The target is a DUF7736 domain-containing protein from Streptomyces; DUF marks a domain whose function is unknown. The binder is a 63-residue minibinder. Its structures and the effects of its edits are all computed, and none has been measured.

Target sequence: MTTRLFPLADVLSVTTRWTLTTNPSIAMEAVCAVLGHMTGQSVYLHQAPDIADACVPELIEQHPFLADLVLPDDRSDAVVMAWLAKAERVHGTEIEVTPINDWRYRDPIEDAADMAGVERVWVVRPDER

Starting binder sequence: MPFFIFMIARLRHKETGRLEALLREDVFDDEDEYEYFRQVVKDFAEEEGFEILSITAYSFLKN

Co-folded model of the target and the binder:
């Protein structure tokens, strides 16, 4: 179980559900990296919402200031980026994240079937035409 | 348009009533990817004898 440094922007993307990552073109990769570290498992895209909901309370327990970092009402790029820059000045550009001790593995196929409300789900690859 | 991260199509077999689903893992923010998946589902349903109950796209990031 190893504490790691993550960009504050990546962690805030998890807690706010807003694209704040240092590389917006792969924003979900950054989100899933934080979640994967916290859970010790590979996190599939369809698992990210429910796993994030489970991880956010733990992130706030580790860093209580995260609970106070709420996006401004004005969601324009300039306002949001200024808000992020202020958060980074106060709290630093990186924060330590520690894995959850007792994380129970979430099987991606079982999660998919549960979400769809069926016993069987078929995964379709988007670039197979 | 928000970034979607996956889509679920829910299907019912016309003859047996069996419920099944198709899930596409992908990050997208445009109509072309959504319409492509809808066409894939439509072709699958026609060929395999399913009726389409719903097609839903899901997001994580709000922007």
């Amino acid at each position: 179980m190893t504490t790691r440094l993550f960009p504050l922007a990546d962690v805030l993307s998890v807690t706010t559900r807003w694209t704040l990552t240092t590389n917006p073109s792969i924003a979900m990769e950054a989100v899933c990296a934080v979640l994967g570290h916290m859970t010790g498992q590979s996190v599939y895209l369809h698992q990210a919402p429910d796993i994030a909901d489970a991880c956010v309370p733990e992130l706030i327990e580790q860093h209580p200031f995260l609970a106070d970092l709420v996006l401004p009402d004005d969601r324009s790029d300039a306002v949001v980026m200024a808000w992020l820059a202020k958060a980074e000045r106060v709290h630093g550009t990186e924060i330590e994240v520690t894995p959850i001790n007792d994380w129970r593995y979430r099987d991606p196929i079982e999660d998919a079937a549960d979400m769809a409300g069926v016993e069987r789900v078929w995964v379709v690859r988007p670039d197979e035409r | 348009m928000p970034f979607f991260i996956f889509m679920i199509a829910r299907l019912r077999h016309k003859e047996t009533g069996r419920l099944e689903a198709l899930l596409r893992e992908d990050v997208f923010d445009d109509e072309d990817e959504y319409e492509y998946f809808r066409q894939v589902v439509k072709d699958f349903a026609e060929e395999e004898g399913f009726e389409i109950l719903s097609i839903t796209a899901y997001s994580f990031l709000k922007n």

The target's site combines an exposed strand, Arg120 to Val123, with a greasy patch on nearby helices that includes Met28, Leu45, Pro49, Ala112 and Met115. A loop, Arg17 to Thr19, borders it. In the starting model, the binder's second strand pairs with the target's strand, its first strand lies over the helices, and its C-terminal loop runs along Arg17 to Thr19. Each trial edits the working design, meaning the best design so far.

## Trial 1

Q: Ile55 to Val is in the binder's third strand, and Lys62 to Glu is in its C-terminal loop. What does the pair do?

A: Predicted binding is improved, and both edits are carried forward. Residue 55 has no lasting target contact before or after. Lys62 pairs through its backbone with the target's Arg17 and lies against Arg17 and Trp18; Glu62 keeps the pairing and the Trp18 contact. Removing a positive charge beside Arg17 may help, though the edits are not separated.

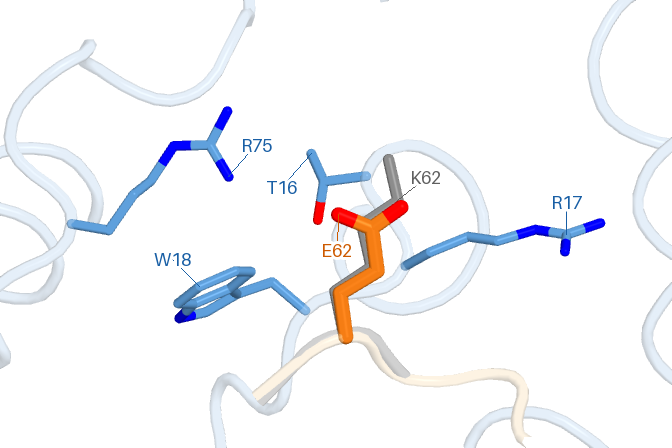
Lys62 to Glu, with the old side chain gray, the new one orange, and the target's Thr16, Arg17, Trp18 and Arg75 blue. These views use one predicted model apiece and draw its polar contacts as dashes; some don't hold up in repeat predictions, and the text doesn't count them.

## Trial 2

Q: How does the working design respond to Phe6 to Gln in the first strand, together with Val40 to Leu in the first helix?

A: The modelled interaction gets much weaker, so neither edit is kept. Phe6 sits against the target's His46 and Met115; Gln6 reaches Leu45 and His46 but loses Met115. Residue 40 touches Val124 either way. A polar Gln probably suits this greasy patch less well than Phe, but the trial cannot assign the loss to one edit.

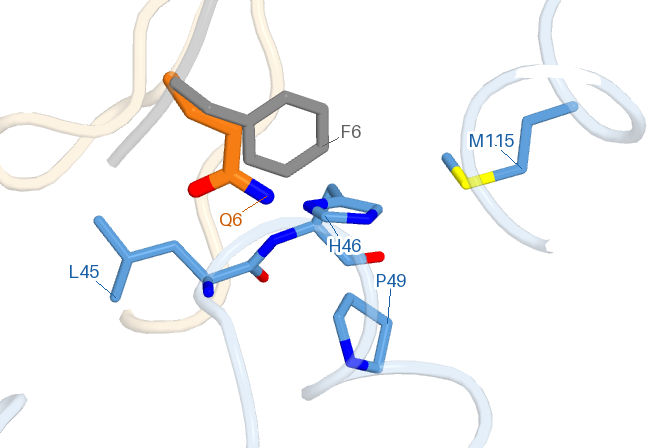
Phe6 to Gln, near the target's Leu45, His46, Pro49 and Met115.

## Trial 3

Q: Leu19 to Ile starts the binder's second strand, and Asn63 to Gln changes its final residue. What follows?

A: Predicted binding is unchanged, and the working design stays as it was. Ile19 still meets the target's Val118 but loses the backbone pairing with Glu119. Asn63 hydrogen-bonds to Thr19, whereas Gln63 only grazes Trp18, Thr19 and Pro24. A new backbone pairing between Glu62 and Thr19 may offset these losses.

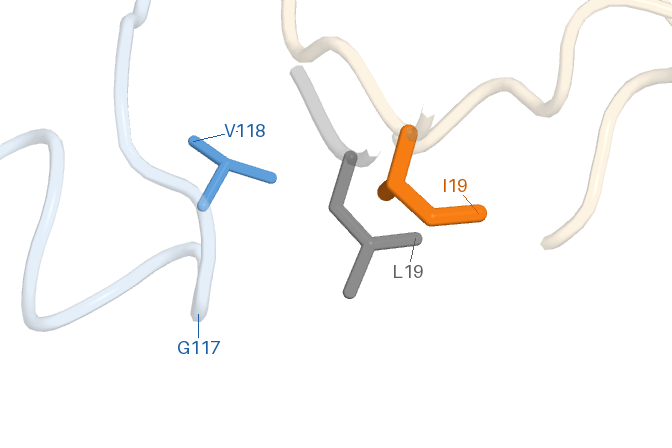
Leu19 to Ile, near the target's Gly117 and Val118.

## Trial 4

Q: Two neighbors in the second strand grow larger and aromatic: Leu22 to Trp and Leu23 to Tyr. With what effect?

A: Predicted binding is greatly reduced, and the edits are dropped. Trp22 keeps Leu22's contacts with the target's Trp122 and Val124. Tyr23 keeps its strand pairing and gains a hydrogen bond to His46, but swaps Val121 for Val123. Elsewhere, the binder's Ile5 loses Met28 and Leu45. The added bulk may disturb the fit, though which residue is responsible stays open.

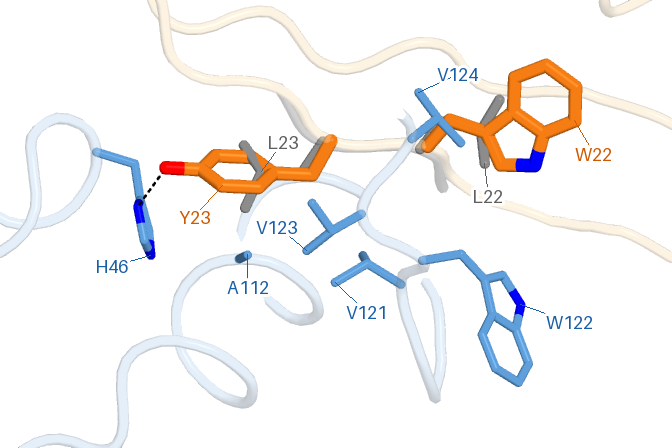
Leu22 to Trp and Leu23 to Tyr, near the target's His46, Ala112, Val121, Trp122, Val123 and Val124.

## Trial 5

Q: What if Leu22, in the second strand, changes alone, to Ser?

A: The modelled interaction gets weaker, and Leu22 stays. Leu22 rests against the target's Trp122 and Val124; Ser22 makes only faint contact with them and with Val121. The likely reason is that a small, polar side chain offers little to these greasy neighbors.

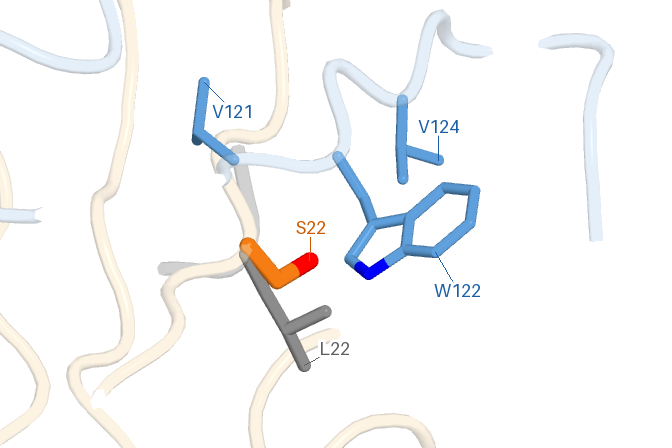
Leu22 to Ser, near the target's Val121, Trp122 and Val124.

## Trial 6

Q: Arg10 to Tyr in the first strand is combined with Leu23 to Tyr in the second. Does the design tolerate it?

A: No: predicted binding drops by a large margin, and both edits are set aside. Before them, Arg10's side chain hydrogen-bonds to the target's Ala116 backbone, while Leu23 meets His46 and Val121. Afterwards the model cannot place the complex reliably, so there are no new contacts to explain the result.

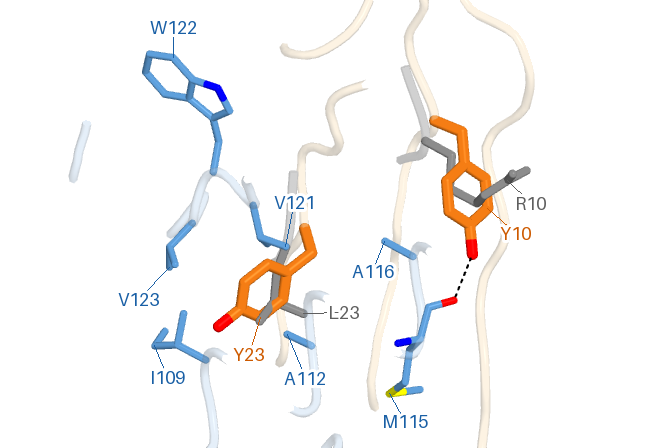
Arg10 to Tyr and Leu23 to Tyr, near the target's Ile109, Ala112, Met115, Ala116, Val121, Trp122 and Val123.

## Trial 7

Q: And Arg10 to Tyr by itself?

A: Predicted binding is again greatly reduced, and Arg10 remains. This one edit is therefore enough for a large loss. Tyr10 leaves Ala116, giving up the hydrogen bond to its backbone, and lies against the target's Val118 instead. Losing that polar anchor is a plausible cause.

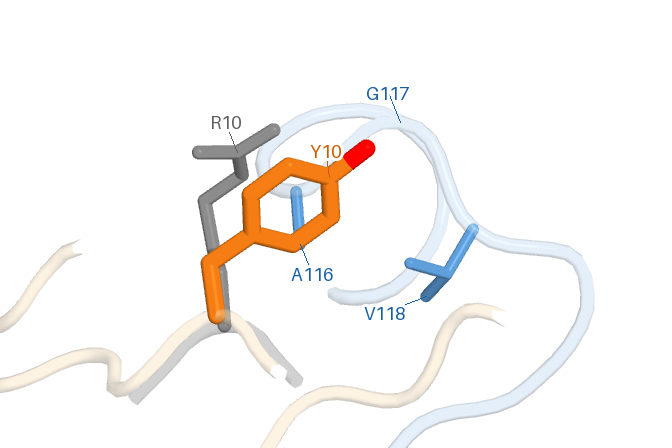
Arg10 to Tyr, near the target's Ala116, Gly117 and Val118.

## Trial 8

Q: In the second strand, Ala21 to Leu and Leu23 to Ile alter two greasy side chains. What is the result?

A: The modelled interaction becomes far weaker, and the working design stands. Yet Leu21 adds the target's Ala116 and Val121 to Ala21's contact with Val118, and Ile23 adds Ala112 to His46 and Val121. Both keep their strand pairing. These local contacts do not explain the drop; the loss of Arg24's hydrogen bond to the Arg125 backbone may contribute.

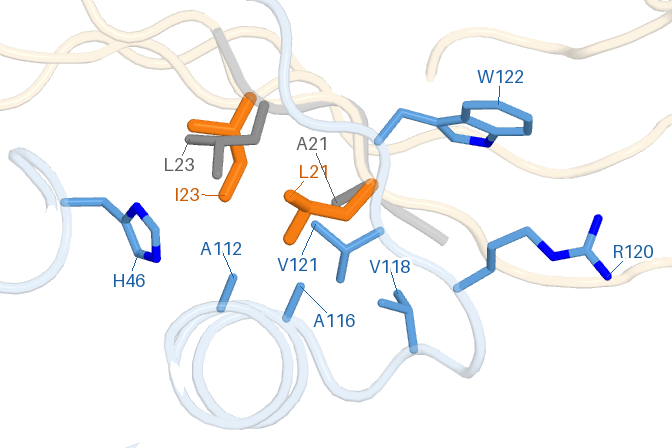
Ala21 to Leu and Leu23 to Ile, near the target's His46, Ala112, Ala116, Val118, Arg120, Val121 and Trp122.

## Trial 9

Q: What does Asn63 to Arg do at the end of the C-terminal loop?

A: It leaves predicted binding unchanged, and it is not adopted. Asn63 contacts the target's Trp18 and Thr19, with hydrogen bonds to Thr19; Arg63 retains only Trp18. Those hydrogen bonds seem to matter little at this position.

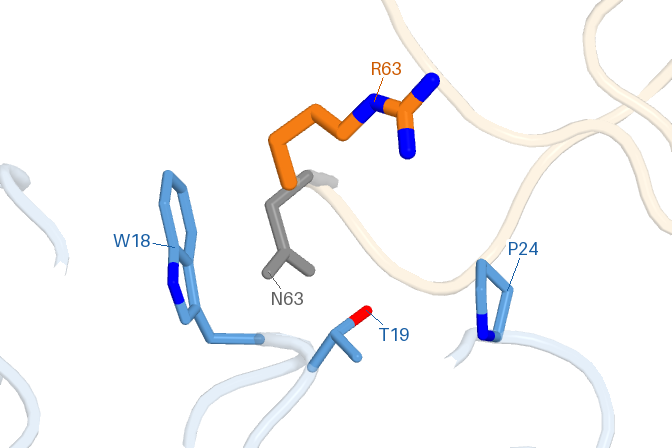
Asn63 to Arg, near the target's Trp18, Thr19 and Pro24.

## Trial 10

Q: Glu20 to Gln and Leu23 to Tyr both fall in the second strand. How does the pair fare?

A: Predicted binding is sharply reduced, and neither edit is carried forward. Gln20 keeps the hydrogen bond to the target's Trp122 but loses contact with Arg120. Tyr23 keeps its strand pairing and Val121, gains Ala112 and Val123, and loses His46. Gln also lacks the negative charge that suits Arg120, though the trial cannot say how much this matters.

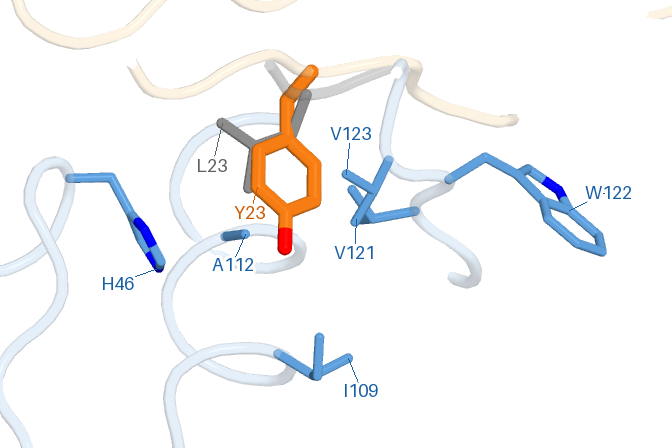
Leu23 to Tyr, near the target's His46, Ile109, Ala112, Val121, Trp122 and Val123.

## Trial 11

Q: Phe3 to Leu is in the N-terminal loop, and Ala21 to Met is in the second strand. Do they shift the balance?

A: Predicted binding holds level, so the working design is retained. Leu3 gives up the target's Pro24 for a faint touch on Met28. Met21 keeps its strand pairing and Val118 while adding Ala112, Ala116 and Val121. Gains at one position may offset losses at the other.

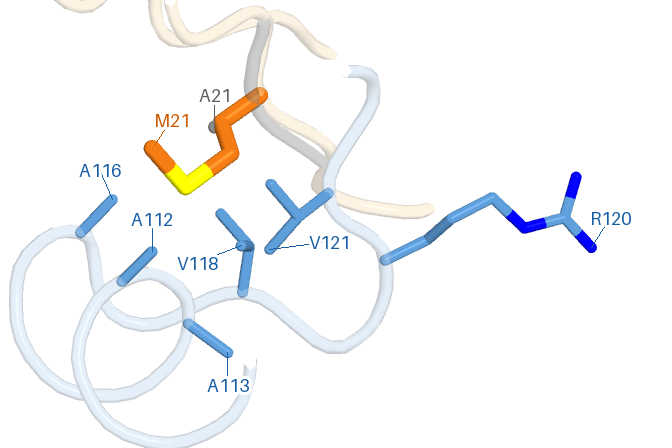
Ala21 to Met, near the target's Ala112, Ala113, Ala116, Val118, Arg120 and Val121.

## Trial 12

Q: Asp26 to Val lies near the end of the second strand, and Glu31 to Asp in the first helix. What happens?

A: Predicted binding is improved, and both edits join the working design. Residue 26 only grazes the target's Leu45 before and after, and residue 31 has no lasting contact in either form. The contacts therefore explain little; an uncharged, greasy Val may simply sit better near Leu45.

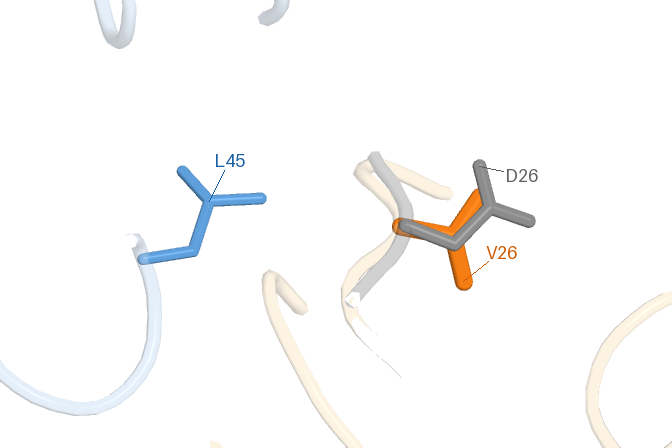
Asp26 to Val, near the target's Leu45.

## Trial 13

Q: Ile8 to Leu, in the first strand, keeps the side chain greasy and the same size. Does its shape matter?

A: Apparently not: predicted binding is unchanged, and Ile8 stays. Leu8 keeps the target's Met115 and adds Ala116, while small contacts elsewhere disappear. The similar chemistry of the two side chains fits this result.

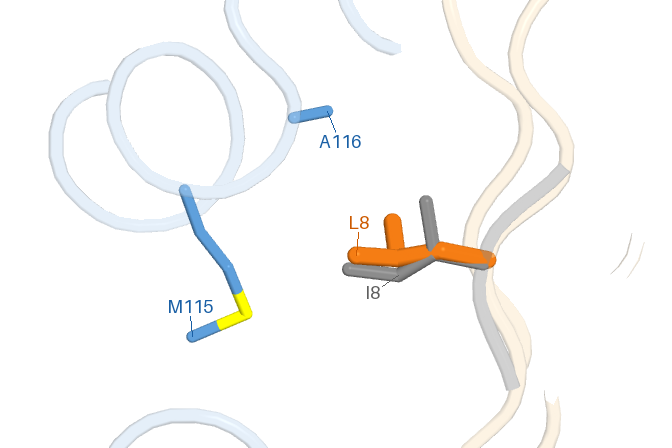
Ile8 to Leu, near the target's Met115 and Ala116.

## Trial 14

Q: In the C-terminal loop, what does Leu61 to Asn bring?

A: The modelled interaction gets stronger, and Asn61 is carried forward. Leu61 lies against the target's Arg17, Trp18, Pro24 and Met28. Asn61 keeps only Trp18 but makes side-chain hydrogen bonds to Thr19, including one to its backbone. A polar side chain probably suits polar Thr19, and the binder's Phe3 now covers Thr19 and Met28.

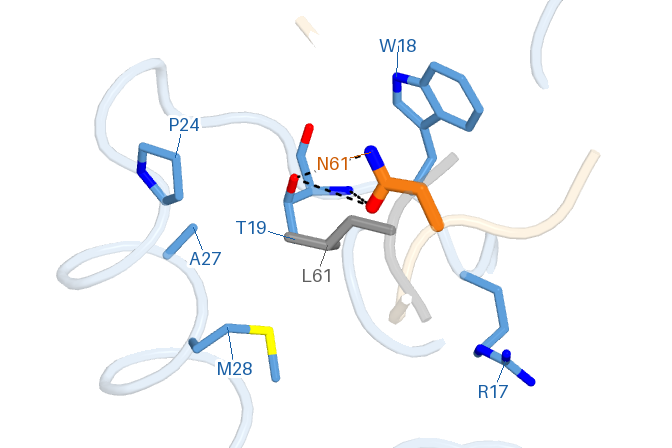
Leu61 to Asn, near the target's Arg17, Trp18, Thr19, Pro24, Ala27 and Met28.

## Trial 15

Q: Arg10 to Val in the first strand comes with Val27 to Tyr at the end of the second. What is the effect?

A: Predicted binding is reduced, and both edits are rejected. Val10 loses the hydrogen bond to the target's Ala116 backbone and only skims Ala116 and Val118. Tyr27 keeps Leu45 but leaves Pro24, Ser25 and Met28. Val cannot replace Arg's polar side-chain contact, which may account for part of the loss.

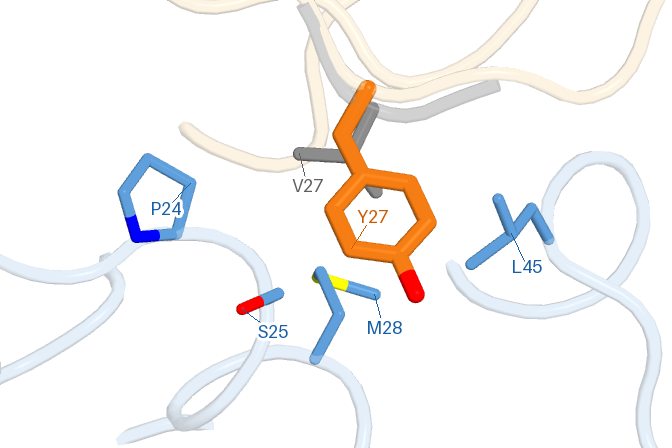
Val27 to Tyr, near the target's Pro24, Ser25, Met28 and Leu45.

## Trial 16

Q: Val40 to Asp is in the first helix, and Phe60 to Trp in the C-terminal loop. How does the design respond?

A: Predicted binding is greatly reduced, and the edits go no further. Trp60 keeps all of Phe60's contacts, including the target's Met28, Val31 and Pro49, and adds Val14, Trp18 and a hydrogen bond to the Ser13 backbone. Asp40 loses Val124. A charged side chain suits that greasy neighbor poorly, a possible but unisolated cause.

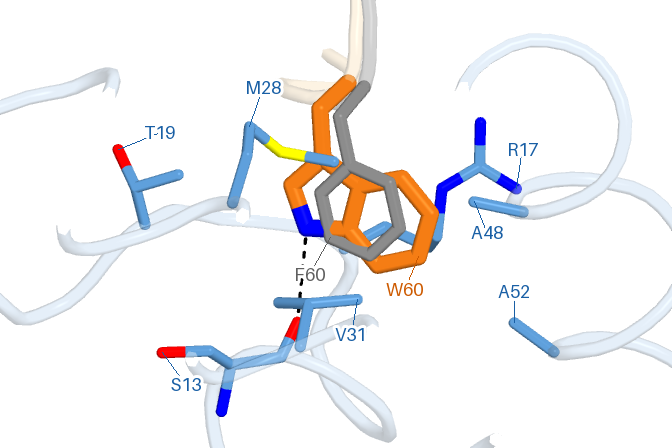
Phe60 to Trp, near the target's Ser13, Arg17, Thr19, Met28, Val31, Ala48 and Ala52.

## Trial 17

Q: Phe6 to Trp in the first strand is paired with Arg24 to Tyr in the second. What changes?

A: The modelled interaction weakens, and neither edit is kept. Trp6 holds the same target residues as Phe6, His46 and Met115. Tyr24 keeps Val124 and gains Pro126, but loses Arg24's hydrogen bond to the Arg125 backbone. That loss may matter, though Trp6's extra size is not ruled out.

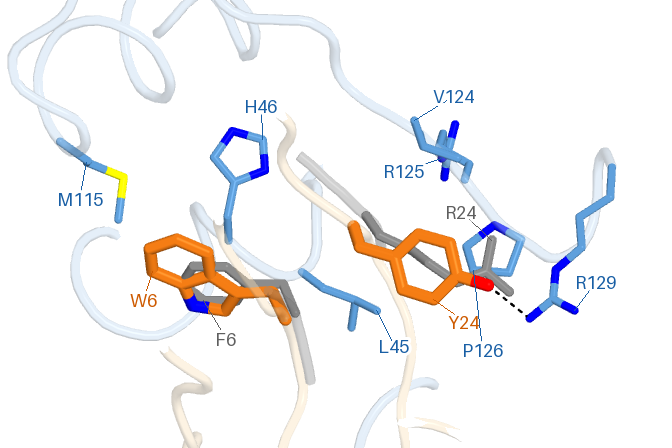
Phe6 to Trp and Arg24 to Tyr, near the target's Leu45, His46, Met115, Val124, Arg125, Pro126 and Arg129.

## The resulting design

The best design is the one reached in trial 14. It carries Ile55 to Val, Lys62 to Glu, Asp26 to Val, Glu31 to Asp and Leu61 to Asn, and its predicted binding is far better than the start's.

Final binder sequence: MPFFIFMIARLRHKETGRLEALLREVVFDDDDEYEYFRQVVKDFAEEEGFEILSVTAYSFNEN

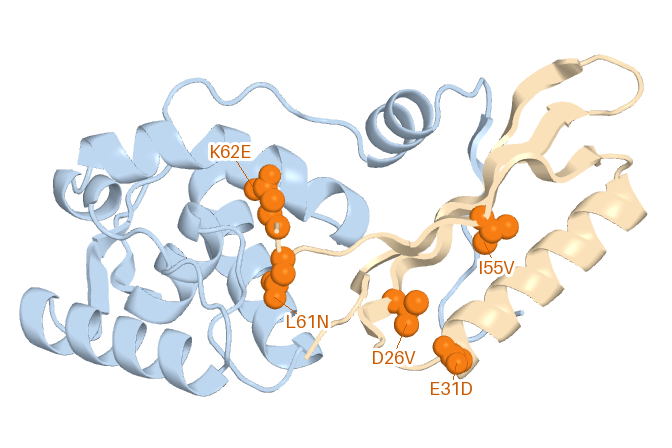
The whole final complex, with the target pale blue, the binder pale orange, and the side chains that differ from the start shown as orange spheres.

## What this target wants from a binder

The predictions favor a second strand that pairs with the target's Arg120 to Val124. Leu22 should stay greasy, since Ser alone weakens it. Leu23 also looks best left alone: Tyr and Ile both accompany large losses, though never as single edits. Glu20 and Arg24 appear worth keeping, with the same doubt.

On the first strand, Arg10 is the clearest anchor: Tyr alone costs a great deal, and Val does no better than accompany a loss. Phe6 seems to suit His46 and Met115, as both replacements came with weaker predictions, while position 8 accepts Ile or Leu.

In the C-terminal loop, a polar Asn61 facing Thr19 is favored on its own evidence. Glu62 beside Arg17 is favored too, but was tested only with Val55; likewise Val26 only with Asp31. Position 63 is tolerant. Phe60 fills a greasy pocket, and Trp there remains unresolved.

Avoid losing Arg10's hydrogen bond or putting small polar groups against Trp122 and Val124. Be wary of charge at position 40, and do not assume that more contacts mean stronger predicted binding.